# Mutating a nanobody against a Nitrospira colicin D immunity domain protein

The target is a colicin D immunity protein domain-containing protein from Nitrospira sp.

Target sequence, possibly one domain of the protein: MNYRTQLMKRIEALLSGQCSVEEFRENYYYYFLEEVPDDALDDDELYFFGDIQEMLDQTADDLDEEHRKHGWMSNEEYIAWVRKDLEAFLMGKYDPSGKEK

Starting nanobody, numbered sequentially along the chain: DVQLVESGGGLVQAGGSLGLSCAASGTDSFLYIMGWYRQAPGKQREMVATSVLPWTTKYADSAKGRFTISRDNAKNTVYLQMNSLKPEDTAVYYCNYIDAFLNSDEGNYWGQGTQVTVSS

A model of the two together, with the target as the first chain:
Amino acid sequence: MNYRTQLMKRIEALLSGQCSVEEFRENYYYYFLEEVPDDALDDDELYFFGDIQEMLDQTADDLDEEHRKHGWMSNEEYIAWVRKDLEAFLMGKYDPSGKEK
Amino acid sequence: DVQLVESGGGLVQAGGSLGLSCAASGTDSFLYIMGWYRQAPGKQREMVATSVLPWTTKYADSAKGRFTISRDNAKNTVYLQMNSLKPEDTAVYYCNYIDAFLNSDEGNYWGQGTQVTVSS
């Protein structure tokens, strides 16, 4: 089983509501950092999956003004952000309009 | 392996309507892109409409306002409703499926195509 598939399954579970952001932190964050070799992913995959992991460090349910000042987001905002980030990643990798050239 | 089954093509008079469907089998995920492309004789294949994951759709300018793509995630099926058809819409219409879990080389699938012919 390849690492891209395992990372995408975890993201799918988050986006489908099968796991909470807190569960995703346990199942994705450490998996990416500790189990996935850097050479198992190409550069745009490494950036994308890494971005998903890094933003968890600035995500919390209980935000105050200081968190907001430093760019933190709520769990709901994180999920919406992940959805947008995944869309952008897939469109960059599989541009439907690029078939002509 | 993903298999695509296209249906719904045929012959219709200008101003008419047709619905196309494409069912994907061999997947149990919602993380995929499905869409419709078409190729008229002597022309390159072009995008018509794409469902980018369950929450985003894109249309070619030629399709906007006349064609509607929709998606049934429970059936892994994408539909293209084509209204106000014109003779220039005559083409072979191809379903495309892209698996978000695989590299582009391994996860890109095409249907066999279905002919749509619009007579004047």

All structures and binding outcomes here were computationally predicted rather than measured.

1. Here's my read on Leu31Pro with Phe101His: probably a large loss in predicted affinity. In the starting binder, Leu31 in CDR1 packed against the target's Glu12 and Leu86, while Phe101 in CDR3 lay along its Thr5, Met8, Lys9 and Glu12. The mutant could not be placed reliably. Proline may have distorted the loop, or histidine may have been too polar. The starting sequence remained the template.

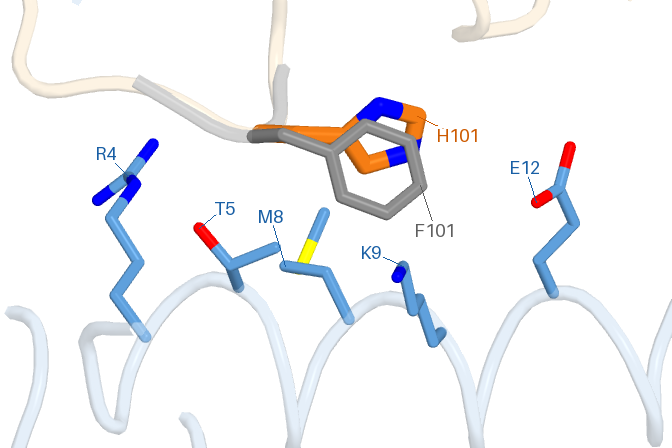
Phe101His, laid onto the earlier pose near target Thr5, Met8 and Lys9, with the old side chain gray, the new one orange and target residues blue. Here and below, any dashes link polar atoms that lie close in one sampled model; the text goes by what most predictions agree on, which may be fewer bonds.

2. Summary for Ile33Tyr with Lys58Ile: a predicted improvement. Ile33 in CDR1 had only grazed the target's Leu90, whereas tyrosine packed against Leu90 and Tyr94 and hydrogen-bonded to the Leu90 backbone. In CDR2, Ile58 kept lysine's contact with target Met91 and added Tyr94. Both plausibly suited this largely hydrophobic patch, though their contributions could not be separated. This design became the template.

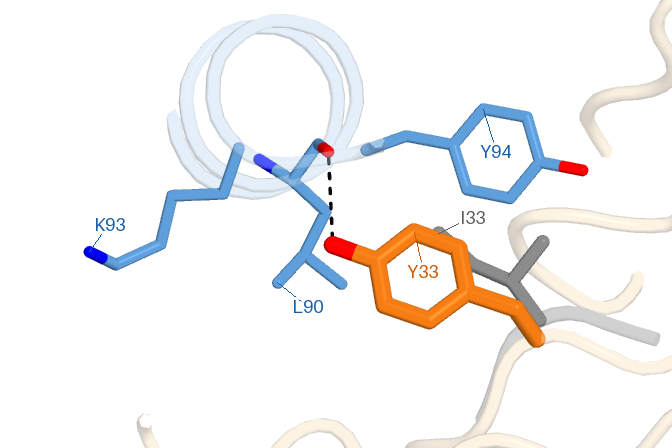
Ile33Tyr beside target Leu90, Lys93 and Tyr94.

3. In this model, Leu31Ile with Phe101Ser appeared to leave the binder much worse at binding the target. Leu31 had rested on the target's Met8 and Glu12, but isoleucine found no stable contact. Ser101 made a backbone hydrogen bond to target Thr5 while giving up phenylalanine's packing. The pose shifted, and binder Ser29 and Phe30 lost their hydrogen bonds to target Glu12. Both mutations were dropped.

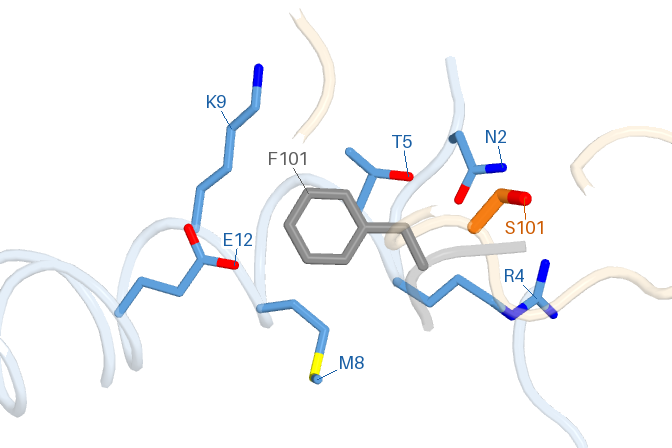
Phe101Ser with target Thr5, Met8, Lys9 and their neighbors.

4. My read on Phe101Leu: probably a large gain in predicted affinity. Leucine covered the same target residues as phenylalanine, Thr5, Met8 and Lys9, and added hydrogen bonding to Thr5, including a backbone-to-backbone link. I suspect the smaller, still hydrophobic side chain let CDR3 settle against the helix without sacrificing packing. Leu101 went into the template.

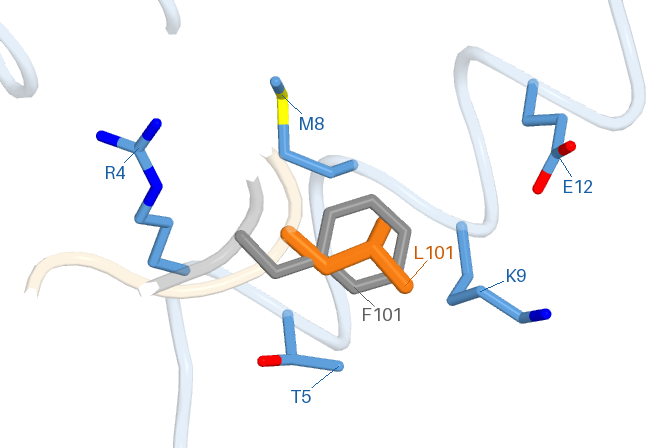
Phe101Leu beside target Thr5, Met8 and Lys9.

5. Summary for Thr56Tyr: a neutral change in predicted binding. Tyrosine at this CDR2 position kept threonine's packing on the target's Glu87 and Met91 but lost its hydrogen bond to Glu87. Binder Trp55 picked up a bond to that glutamate, while binder Leu101 lost its backbone-to-backbone link. The gains and losses may have cancelled, and the template kept threonine.

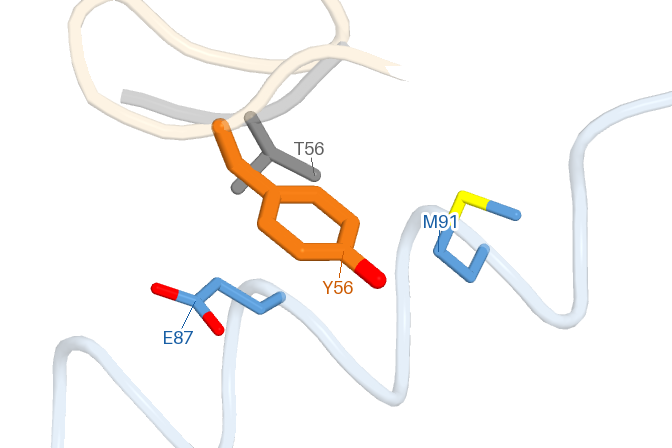
Thr56Tyr beside target Glu87 and Met91.

6. In this model, Leu53Trp appeared to leave the binder far worse at binding. Leu53 in CDR2 had nestled against the target's Leu86, Glu87 and Leu90, while tryptophan only brushed Arg83 and Leu90. Contacts made by binder Leu31 and Leu101 also slipped, suggesting that the ring was too bulky and disturbed the wider fit. Leucine stayed.

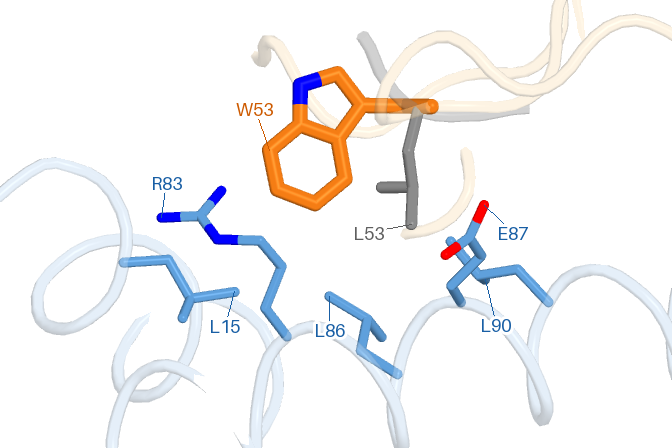
Leu53Trp with target Leu15, Arg83, Leu86, Glu87 and Leu90.

7. Here's my read on Tyr33Ser with Leu101Asn: probably a steep drop in predicted affinity. Serine hardly reached the target's Tyr94 and lost tyrosine's packing and hydrogen bond at Leu90. Asn101 still touched target Met8 and Lys9 and gained a hydrogen bond to Glu12, but lost the packing and backbone-to-backbone link at Thr5. Small or polar side chains likely covered these surfaces poorly. Neither was kept.

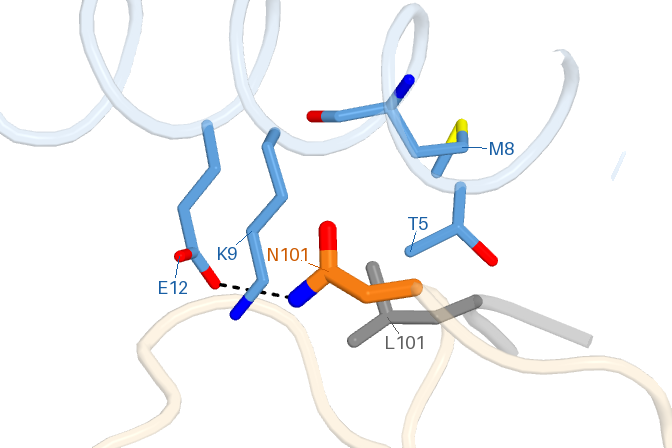
Leu101Asn beside target Thr5, Met8, Lys9 and Glu12.

8. Summary for Phe30Lys with Thr56His: a major predicted setback. Lys30 in CDR1 kept the backbone hydrogen bond to the target's Glu12, but lost phenylalanine's packing and formed no salt bridge. Binder Ser29 also lost its bond to Glu12. His56 reproduced threonine's contacts with target Glu87 and Met91, so I suspect the lysine, although it was not tested alone. The template was unchanged.

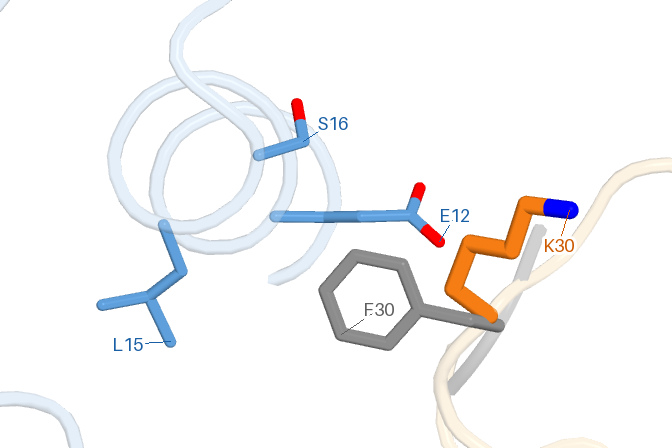
Phe30Lys near target Glu12, Leu15 and Ser16.

9. In this model, Leu31Val appeared to leave the binder worse at binding. Valine still packed on the target's Glu12 but no longer reached Met8. It is shorter than leucine and branches closer to the backbone, which probably left some hydrophobic surface uncovered. Leu31 was retained.

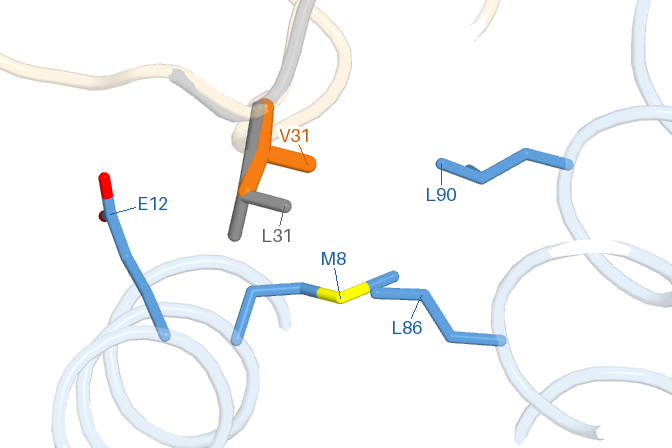
Leu31Val among target Met8, Glu12, Leu86 and Leu90.

10. My read on Tyr33His, Leu53Asn and Ala100Gly together: probably a large loss in predicted affinity. All three original residues had packed on the target's Leu90, and no dependable pose emerged without them. Two more polar side chains and a glycine in CDR3 plausibly stripped away the hydrophobic cover around that leucine. None was carried forward.

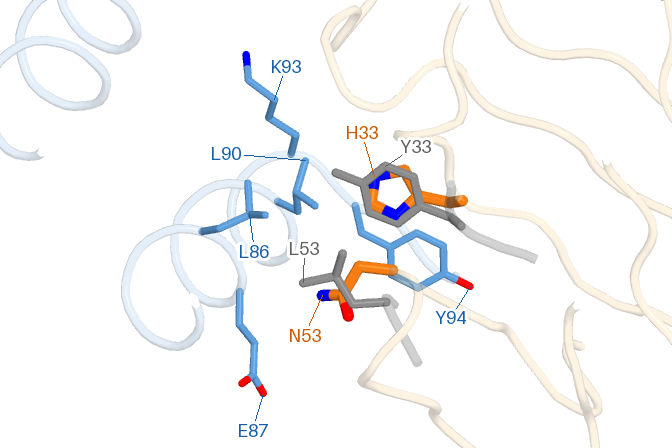
Tyr33His and Leu53Asn around target Leu86, Glu87, Leu90 and Tyr94.

11. Summary for Trp55Glu with Leu101Trp: a severe predicted setback. Trp55 in CDR2 had leaned on the target's Arg83, and Leu101 on its Thr5, Met8 and Lys9. The mutant's placement was too uncertain to read contacts from. Glutamate may have been repelled by target Glu87, or tryptophan may have crowded a site where leucine had already outperformed phenylalanine. Both were discarded.

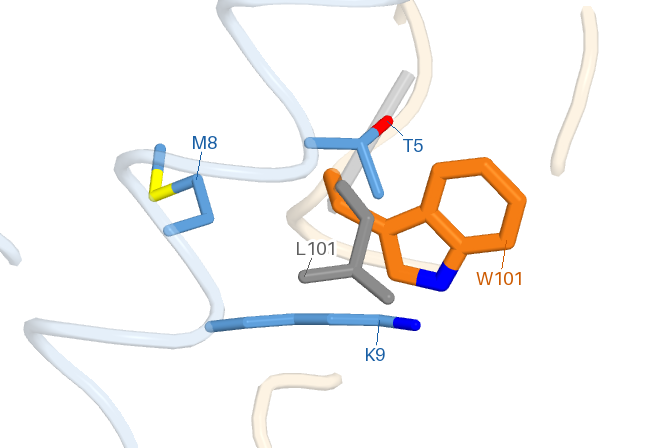
Leu101Trp beside target Thr5, Met8 and Lys9.

12. In this model, Ser29Asp, Ile98Tyr and Asn103Ser together appeared to leave the binder much worse at binding. Asp29 in CDR1 traded a hydrogen bond with the target's Glu12 for a salt bridge with Lys9. In CDR3, Tyr98 lost isoleucine's packing on target Tyr94, and Ser103 lost the hydrogen bond to target Glu45 and barely reached Arg4. The pose shifted, pulling binder Phe30 and Leu31 off target Glu12, perhaps through charge repulsion or the bulk of Tyr98. The template stood.

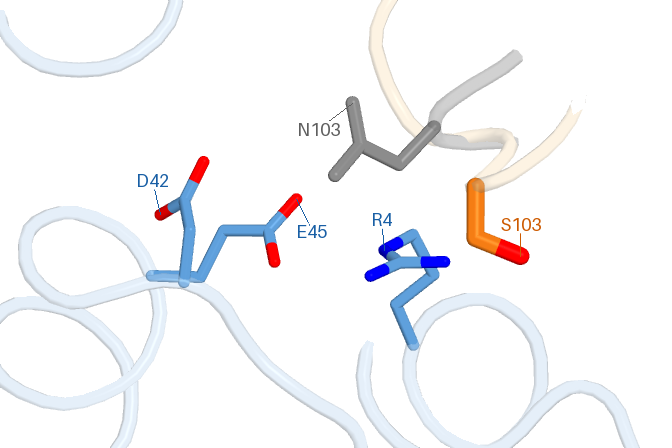
Asn103Ser near target Arg4, Asp42 and Glu45.

13. Here's my read on Ser29Asn, Leu31Ile and Thr50Asn: probably a sharp fall in predicted affinity. Ser29 and Leu31 had both engaged the target's Glu12, while Thr50 in CDR2 had packed against and hydrogen-bonded to its Tyr94. No trustworthy pose resulted. Ile31 had also featured in the poorly rated design 3, but neither design isolated it. All three were dropped.

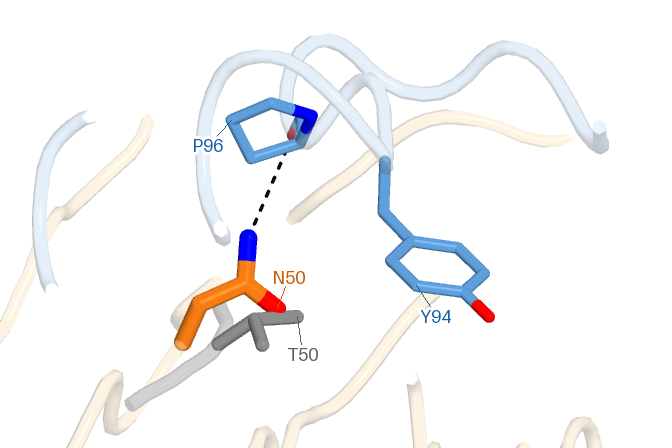
Thr50Asn beside target Tyr94 and Pro96.

14. Summary for Asp105Thr: a predicted setback. Asp105 in CDR3 had packed against the target's C-terminal Lys101, and threonine made no lasting contact. Losing a negative charge near that lysine may have mattered, although no salt bridge had been modelled. Aspartate stayed.

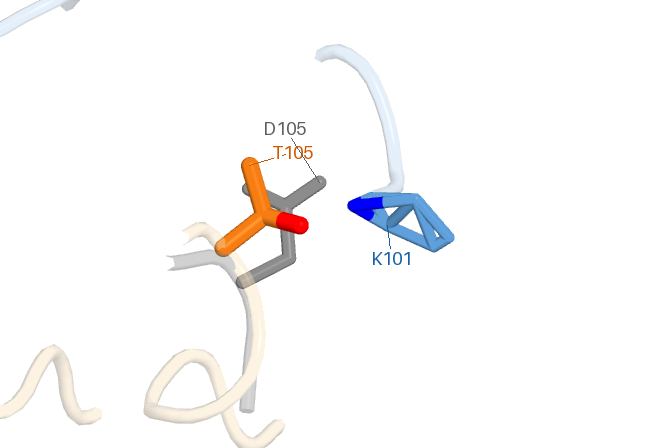
Asp105Thr near target Lys101.

15. In this model, Thr56Lys, Asp99Asn and Asn103Ser together appeared to leave the binder better at binding. Lys56 kept the packing on the target's Glu87 and Met91 and replaced threonine's hydrogen bond with a salt bridge to Glu87. Binder position 99 in CDR3 had no stable contact before or after. Ser103 still packed on target Arg4 but lost the bond to Glu45. The salt bridge was the most visible explanation, though not an isolated one. All three entered the template.

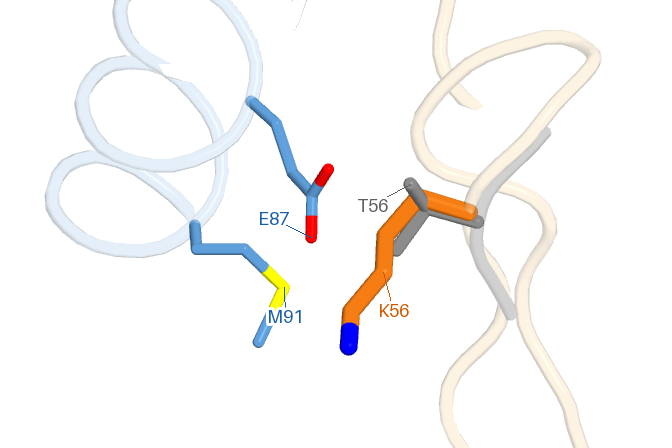
Thr56Lys beside target Glu87 and Met91.

16. My read on Leu102Pro: probably a large loss in predicted affinity. Leu102 in CDR3 had only skimmed the target, while proline packed on its Arg4 and made a backbone hydrogen bond to its Thr5. However, binder Tyr33 lost its contacts with target Glu100, and binder Ile98 came off target Gly98. Proline's rigid backbone may have reshaped CDR3 at the expense of these loop contacts. Leucine was kept.

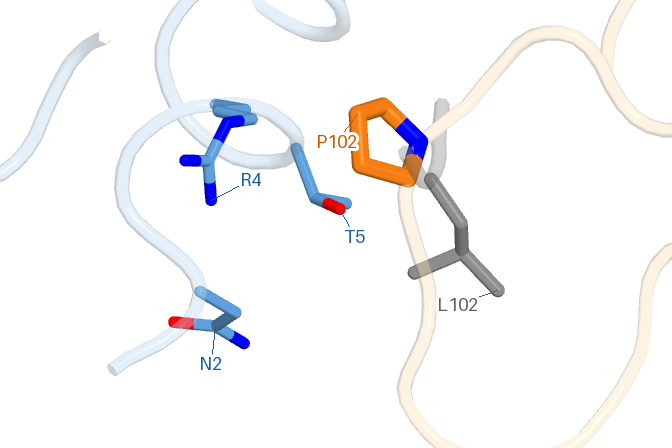
Leu102Pro near target Asn2, Arg4 and Thr5.

17. Summary for Tyr33Ile with Leu101Ala: a large predicted setback. Ile33 touched only the target's Tyr94, losing tyrosine's packing and hydrogen bonds at Leu90 and Glu100. Ala101 kept a backbone bond to target Thr5 but packed only on Met8. Binder Tyr37 and Thr50 also lost their hydrogen bonds to target Tyr94. Hydrophobicity without enough reach seemed insufficient, and neither mutation was adopted.

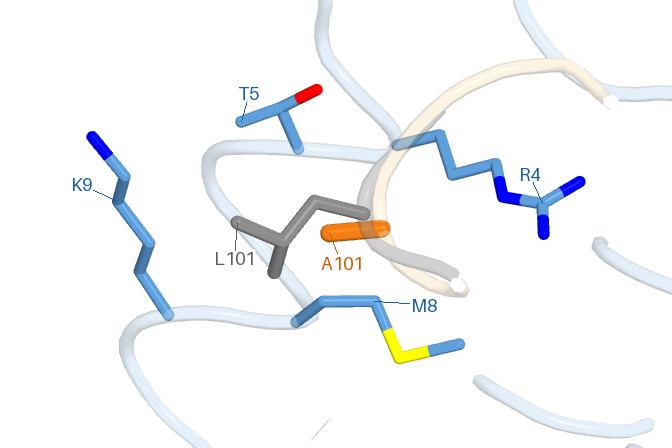
Leu101Ala beside target Arg4, Thr5, Met8 and Lys9.

The best overall was design 15, carrying Ile33Tyr, Thr56Lys, Lys58Ile, Asp99Asn, Phe101Leu and Asn103Ser. It was predicted to bind far better than the starting nanobody, with a confidently modelled interface.

Final sequence: DVQLVESGGGLVQAGGSLGLSCAASGTDSFLYYMGWYRQAPGKQREMVATSVLPWKTIYADSAKGRFTISRDNAKNTVYLQMNSLKPEDTAVYYCNYINALLSSDEGNYWGQGTQVTVSS

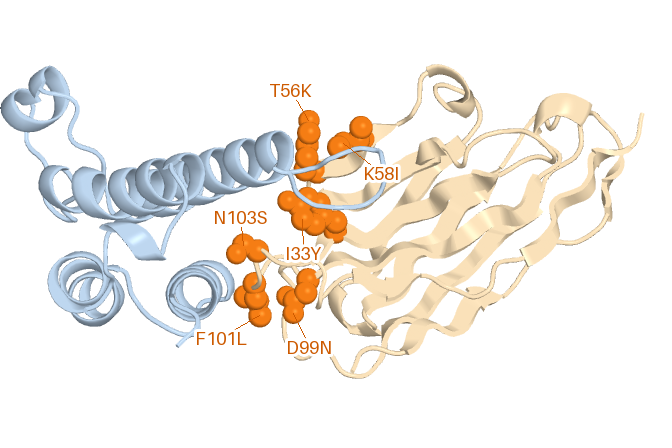
The final complex, with the target pale blue, the binder pale orange and side chains that differ from the start as orange spheres.

Against the target helix bearing Thr5, Met8, Lys9 and Glu12, the predictions favored leucine at binder positions 101 and 31, each supported by a single-mutation comparison. Binder Ser29 and Phe30 supplied hydrogen bonds to target Glu12 alongside them.

Around the target's Leu86, Glu87, Leu90 and Met91, the predictions favored well-fitted hydrophobic side chains, notably binder Leu53. The best design also had Tyr33 for combined packing and hydrogen bonding, Ile58 against target Met91, and a positive Lys56 facing target Glu87, though each arrived with other mutations. Binder Tyr37, Thr50 and Ile98 held the target loop beginning at Tyr94, and binder Asp105 was preferred to threonine near the target's final lysine.

The predictions argued against tryptophan at binder position 53, valine at 31 and proline at 102. Less directly, they discouraged small or polar replacements at 33 and 101, and large rings at 101. A new hydrogen bond or salt bridge did not rescue designs that gave up established packing.